Substitutions in a nanobody against N-acetylmuramoyl-L-alanine amidase

Target, N-acetylmuramoyl-L-alanine amidase (possibly a single domain): MKLKKSKRTIKYIVVHCTATPEGREHTAQDIDRWHKQRGFKEIGYNYVVKLDGTIELGRDVDKIPAHVEGYNANSIGITYVGGVDKDKFRAKDTRTEAQKKSLMVLLKELRKLYPTAQILGHRDFKGVNKACPSFDAKEEYKNI

Starting nanobody, numbered sequentially along the chain: EVQLVESGGGLVQAGGSLRLSCVASGITYPLAMLAWYRQPPGNERDWVATIHYDIIYYADSVKGRFTVSRDNAKNTLYLQMNSLEPEDTATYYCWDFENNIWGQGTLVTVSS

A model of the two together, with the target as the first chain:
Amino acid sequence: MKLKKSKRTIKYIVVHCTATPEGREHTAQDIDRWHKQRGFKEIGYNYVVKLDGTIELGRDVDKIPAHVEGYNANSIGITYVGGVDKDKFRAKDTRTEAQKKSLMVLLKELRKLYPTAQILGHRDFKGVNKACPSFDAKEEYKNI
Amino acid sequence: EVQLVESGGGLVQAGGSLRLSCVASGITYPLAMLAWYRQPPGNERDWVATIHYDIIYYADSVKGRFTVSRDNAKNTLYLQMNSLEPEDTATYYCWDFENNIWGQGTLVTVSS
């Protein structure tokens, strides 16, 4: 795939989950609606990876995303749909095989655009011990 | 720093009602996902209900008896508990997924 390169200086590529139950599909449009209800101007992520592996565009990469307070100006935000189990709503790595493949492809393409950016999960930022993205993205993607 | 404080617990007779509150502080925006859990004496913490934006989910054991609501102006999550049974006796906890923060809990005792 061919991605638009941001005009912003990108130091971080951050992986999130939507914190939605395993198996429930959502779209970038759904997330845009939720984020507007929360008080954002639009969807806070730049990319959304759906359960079937479809990569949808969110906020334009030239605009500052809204996903990690204090780090938005120099980052790209990616979310995958899922991140909690459907029975007890606890953090769970719910990524489908299609999502795992699409995340890998997306991150490798982003690496071509931003050779020195760190690939991190939301949990890897200082402060509160976060569950998002419900797997260790920093470790999983360390060789990209 | 995000903090959650539960209140509204107490002693109630079977068949009665009680409303719990969970107040969030230290936030810039309303929290996306909040949940109620409960821990019966001597048992593991069990999921009760979750609100994710405008979508609400309930455990089967509480459907039709418990109702979740929120007031974003007050940063408060509510749990309205009706038709209480002795099996609902537990310490009730509020949980914020995004920050992985639990409240300290509020005890509900339902007597027969």

All structures and binding effects described here come from computation rather than measurement.

Candidate 1. Due to Y29S and L31D in the binder's CDR1, the predicted interaction is undermined. Tyr29 rests against target Arg38 and Phe40, whereas the small Ser29 only hydrogen-bonds to Arg38. Asp31 meets that arginine more closely than Leu31 does but forms no salt bridge, and binder Pro30 loses its backbone hydrogen bond to it. The new contacts apparently do not repay these losses.

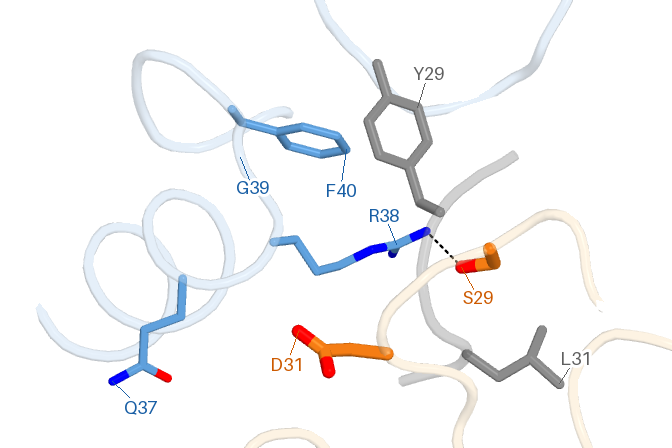
Y29S and L31D beside target Gln37, Arg38, Gly39 and Phe40, with old side chains gray, new ones orange and target residues blue. Only one of the repeated predictions is pictured each time, with dashes for its possible hydrogen bonds; some don't hold up in repeat predictions, and the text doesn't count them.

Candidate 2. Against the target, the Y29I/I55F variant is predicted to perform worse than the running best, still the starting design. Ile29 keeps target Phe40 but not Arg38. In CDR2, the larger Phe55 reaches target His26 and Trp34, yet its binder neighbors lose contacts, including the salt bridge from Asp54 to target Arg33. The added ring may unsettle the loop.

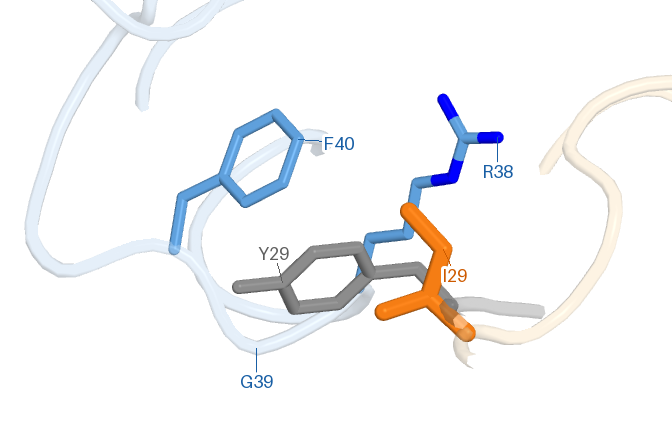
Y29I beside target Arg38, Gly39 and Phe40.

Candidate 3. If Y29W and M33S are made in CDR1, predicted binding stays about level. Trp29 lies against target Gly39 and Phe40 instead of Arg38 and Phe40, while the short Ser33 gives up the contact of Met33 with target Phe89. The substitutions may each matter little, or they may offset one another.

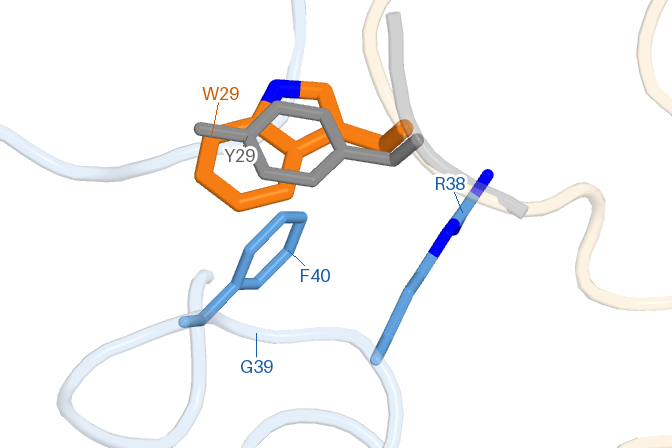
Y29W beside target Arg38, Gly39 and Phe40.

Candidate 4. Due to Y53F and Y57T in CDR2, the modelled interaction is severely undermined. Phe53 retains the contacts with target Trp34, His35 and Arg38 but has no hydroxyl to bond with His35. Tyr57 covers target Pro21, Arg24 and Phe89, whereas Thr57 merely grazes Arg24. Losing that broad aromatic surface is a plausible cause, though the two effects are not separated.

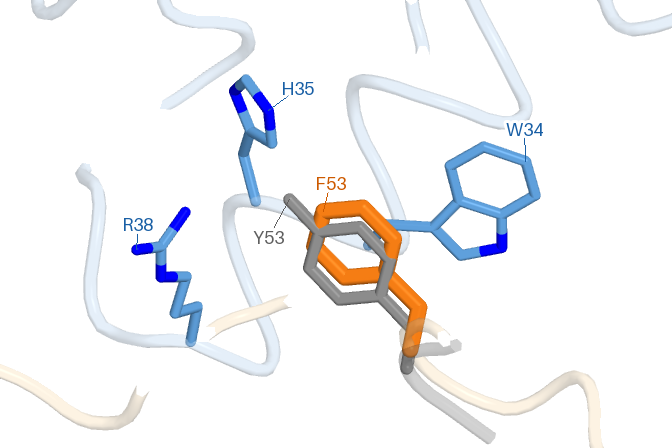
Y53F beside target Trp34, His35 and Arg38.

Candidate 5. The Y29D/Y57F variant performs worse in the model than the running best. Phe57 preserves the tyrosine's contacts, and Asp29 gains a salt bridge with target Arg38 while abandoning Phe40. The hydrogen bonds from binder Pro30 to target Arg38 and from binder Tyr53 to target His35 also disappear, so the new charge pair may cost more than it supplies.

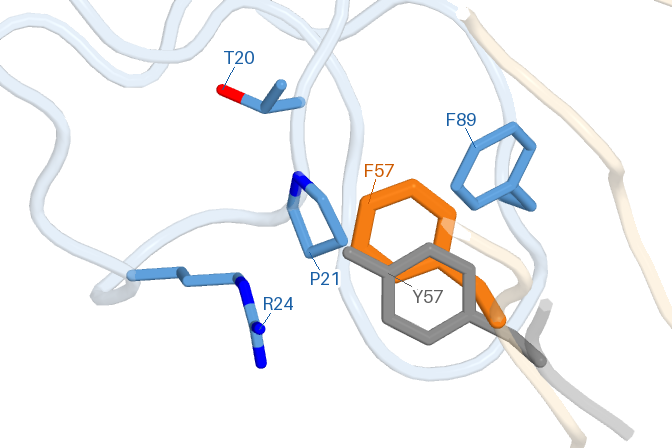
Y57F beside target Thr20, Pro21, Arg24 and Phe89.

Candidate 6. With Y53Q and D54E in CDR2, predicted binding goes down. Glu54 keeps the salt bridge to target Arg33 and adds contacts with Trp34 and Gln37. Gln53, however, holds only Trp34 of the tyrosine's three partners. Target Arg38 also loses binder Tyr29 and its salt bridge with binder Glu98, suggesting that the ring at 53 helps position this arginine.

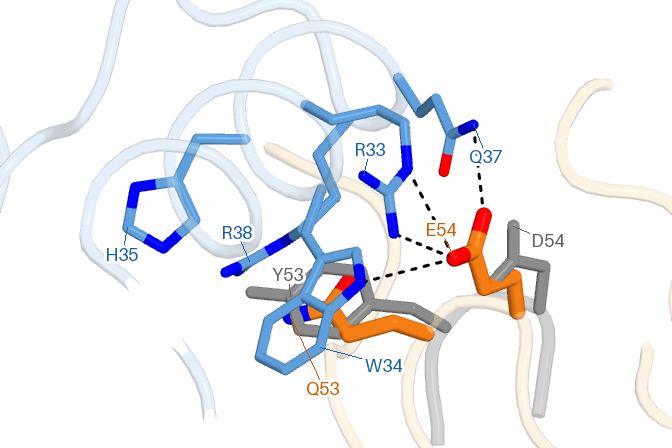
Y53Q and D54E beside target Arg33, Trp34, His35, Gln37 and Arg38.

Candidate 7. Due to A32G in CDR1, the predicted interaction is reinforced, and this variant becomes the running best. Ala32 only brushes target Arg38 and Gly32 makes no lasting contact, so the benefit appears indirect. Binder His52 gains target Thr20, binder Asp54 settles against target Gln37, and binder Tyr53 moves its hydrogen bond from target His35 to Arg38. Glycine's small size or flexibility may let CDR2 sit better.

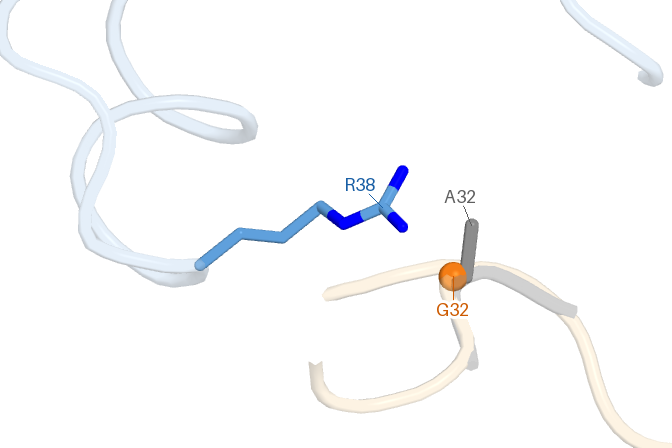
A32G beside target Arg38.

Candidate 8. The F97W variant is predicted to perform on par with the running best and is not retained. In CDR3, Phe97 occupies a largely nonpolar patch formed by target Cys17, Ala19, Val84, Ala91 and Ala131. Trp97 trades Cys17 and Ala131 for Cys132, so the patch seems to accept either ring.

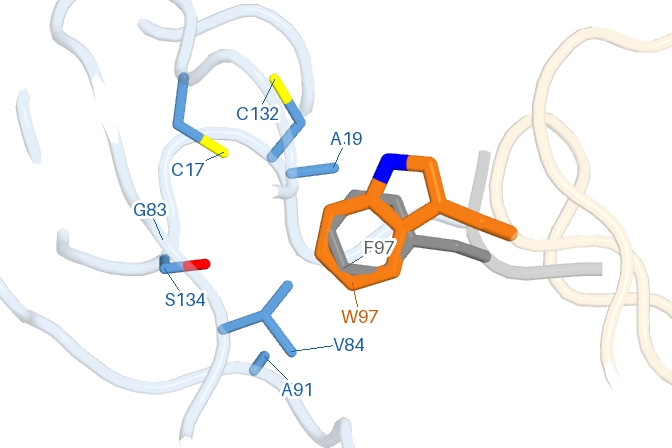
F97W beside target Cys17, Ala19, Gly83, Val84, Ala91, Cys132 and Ser134.

Candidate 9. If H52L is made in CDR2, computed binding falls. His52 hydrogen-bonds to the backbone of target Thr18 and Ala19 and lies against Ala19, Thr20 and Trp34. Leucine has no polar side-chain atoms and keeps only Thr20. This site appears to reward a ring that both bonds and fills space.

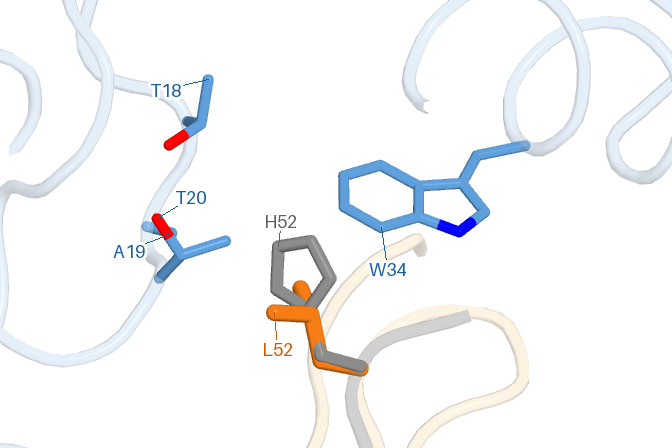
H52L beside target Thr18, Ala19, Thr20 and Trp34.

Candidate 10. Due to Y29R and F97W, the modelled interaction is reinforced, and both are carried forward. Arg29 keeps the tyrosine's contact with target Phe40 and adds hydrogen bonds to the backbone of Arg38 and Gly39, a role suited to its long, donor-rich side chain. Trp97 again reaches target Cys132 in place of Cys17. Since F97W alone is roughly neutral, the gain probably comes from Arg29 or from the pairing.

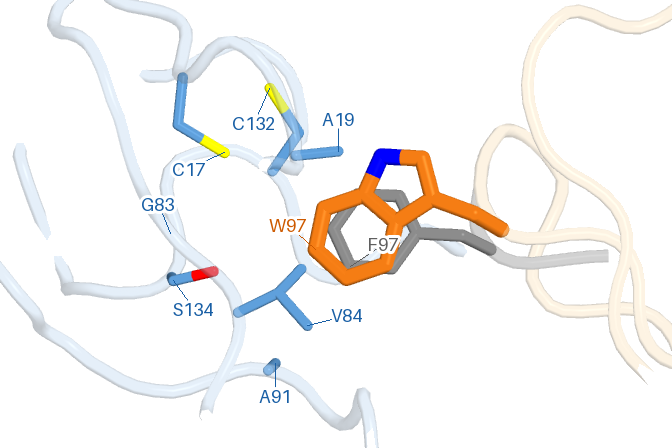
F97W beside target Cys17, Ala19, Gly83, Val84, Ala91, Cys132 and Ser134.

Candidate 11. Against the target, the D54Q/E98F variant is predicted to perform far worse than the running best. Gln54 still bonds to target Gln37 but loses the salt bridge with Arg33 and a hydrogen bond to Trp34. In CDR3, Phe98 forfeits the salt bridge with target Arg38 and a backbone hydrogen bond to Lys130. Removing two acids from a basic surface is the likely cause.

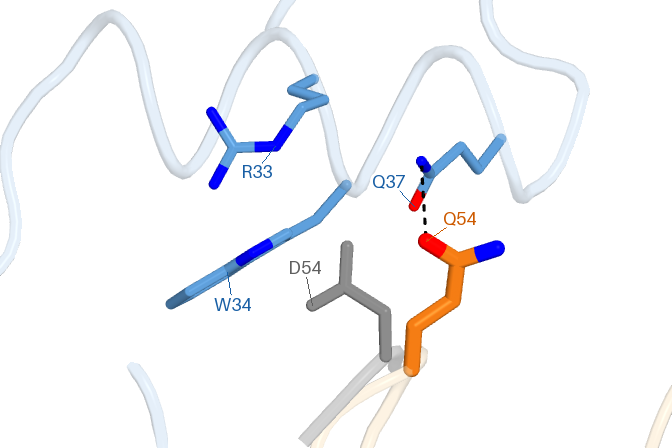
D54Q beside target Arg33, Trp34 and Gln37.

Candidate 12. With R29L and H52Q, predicted binding drops sharply. Leu29 holds none of the arginine's contacts with target Arg38, Gly39 and Phe40. Gln52 reproduces the histidine's hydrogen bonds to the target backbone at Thr18 and Ala19, but no longer lies against Thr20 or Trp34. Either loss could contribute.

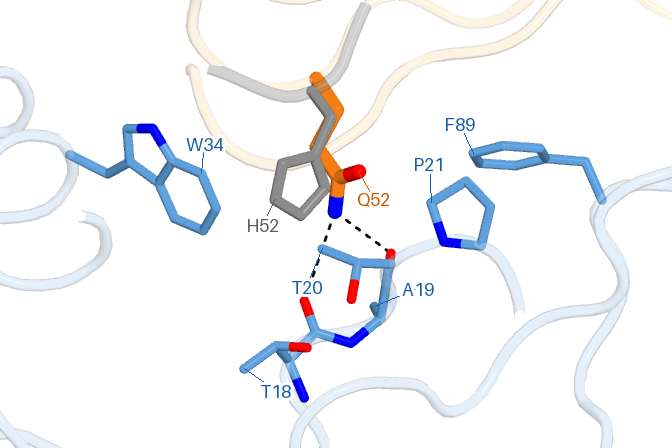
H52Q beside target Thr18, Ala19, Thr20, Pro21, Trp34 and Phe89.

Candidate 13. Due to E98L, the predicted interaction is undermined. Leu98 leans against target Lys130, but the salt bridge to Arg38 and the backbone hydrogen bond to Lys130 are gone. As a lone substitution, it supports the inference that this position needs a negative charge more than a nonpolar contact.

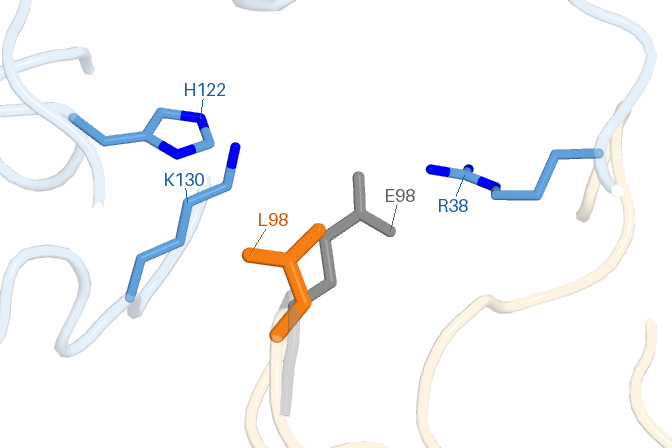
E98L beside target Arg38, His122 and Lys130.

Candidate 14. The I56T/E98D variant performs better in the model than the running best and replaces it. Glu98 forms a salt bridge with target Arg38 alone, whereas the shorter Asp98 bridges both Arg38 and Lys130. Binder Tyr53 also hydrogen-bonds to target Arg38, and binder Ile55 meets target Trp34. Neither Ile56 nor Thr56 in CDR2 engages the target, so Asp98 is the likelier source, although an indirect effect of Thr56 remains possible.

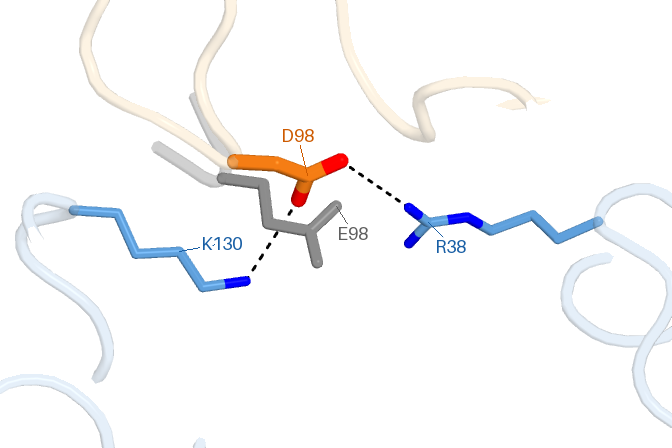
E98D beside target Arg38 and Lys130.

Candidate 15. If M33F and Y53V are made, predicted binding goes down. Phe33 adds target Ala19 and Val84 to the methionine's contact with Phe89. Val53 keeps target Trp34 and gains Gln37 but loses His35 and Arg38, while binder His52 and Asp54 also shed contacts. Valine may be too short to span the target helix as tyrosine does.

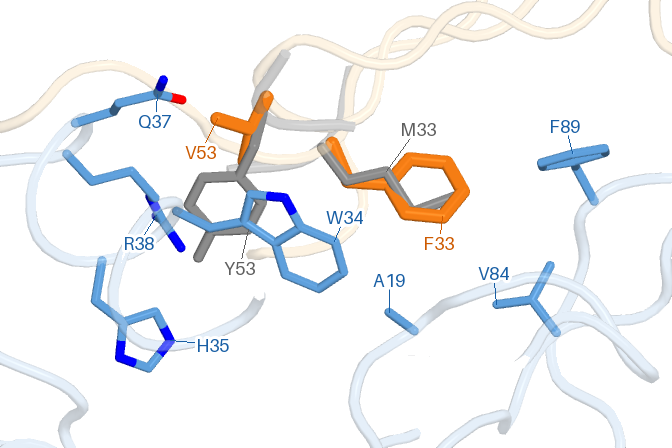
Y53V and M33F beside target Ala19, Trp34, His35, Gln37, Arg38, Val84 and Phe89.

Candidate 16. Due to Y57W, the computed interaction is undermined. Trp57 still covers target Pro21 and Phe89, but loses both the close contact and the hydrogen bond that Tyr57 makes with Arg24. A larger ring seems not to compensate for releasing that arginine.

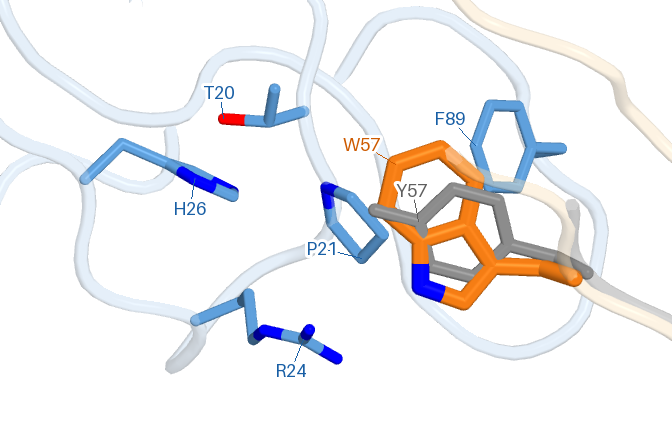
Y57W beside target Thr20, Pro21, Arg24, His26 and Phe89.

Candidate 17. The H52T/W97G variant is predicted to perform far worse than the running best. Thr52 keeps only target Trp34, losing the bonds to the Thr18 and Ala19 backbone. Gly97 vacates the nonpolar patch that tryptophan fills, and binder Asp98 loses its salt bridge with target Lys130. Two neighboring anchors are removed together, which probably explains the size of the decline.

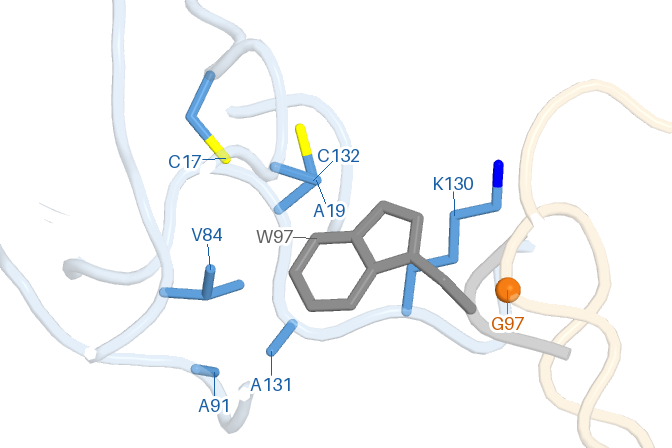
W97G beside target Cys17, Ala19, Val84, Ala91, Lys130, Ala131 and Cys132.

The best design overall is candidate 14, carrying Y29R, A32G, I56T, F97W and E98D. It is predicted to bind far better than the starting nanobody, and its interface is modelled with confidence.

Final sequence: EVQLVESGGGLVQAGGSLRLSCVASGITRPLGMLAWYRQPPGNERDWVATIHYDITYYADSVKGRFTVSRDNAKNTLYLQMNSLEPEDTATYYCWDWDNNIWGQGTLVTVSS

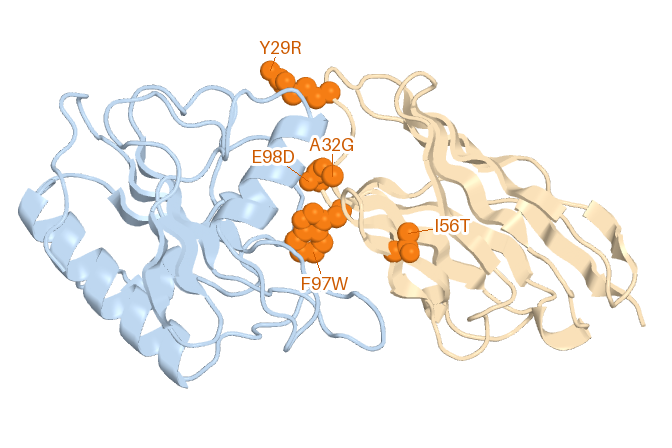
The final complex, with the target pale blue, the binder pale orange and side chains that differ from the start as orange spheres.

The predictions favor a binder that meets this target's basic residues with acids: aspartate at 54 for Arg33, and aspartate at 98 for Arg38 and Lys130. They favor arginine at 29, bonding to the target backbone at Arg38 and Gly39 while covering Phe40, and glycine at 32.

Rings carry much of the remaining predicted interface. Binder His52 bonds to the target backbone at Thr18 and Ala19, binder Tyr53 spans target Trp34, His35 and Arg38, and binder Tyr57 joins target Pro21, Arg24 and Phe89. Tryptophan or phenylalanine at 97 fills the patch around target Ala19, Val84 and Ala91. Binder framework residues Tyr37 and Trp47 grip the target loop around Lys88 and Phe89, though neither is varied here.

The predictions argue most directly against leucine at 52 or 98 and tryptophan at 57. Evidence from paired substitutions also discourages neutralizing 54, placing small, aliphatic or acidic residues at 29, and removing the rings at 53, 57 or 97.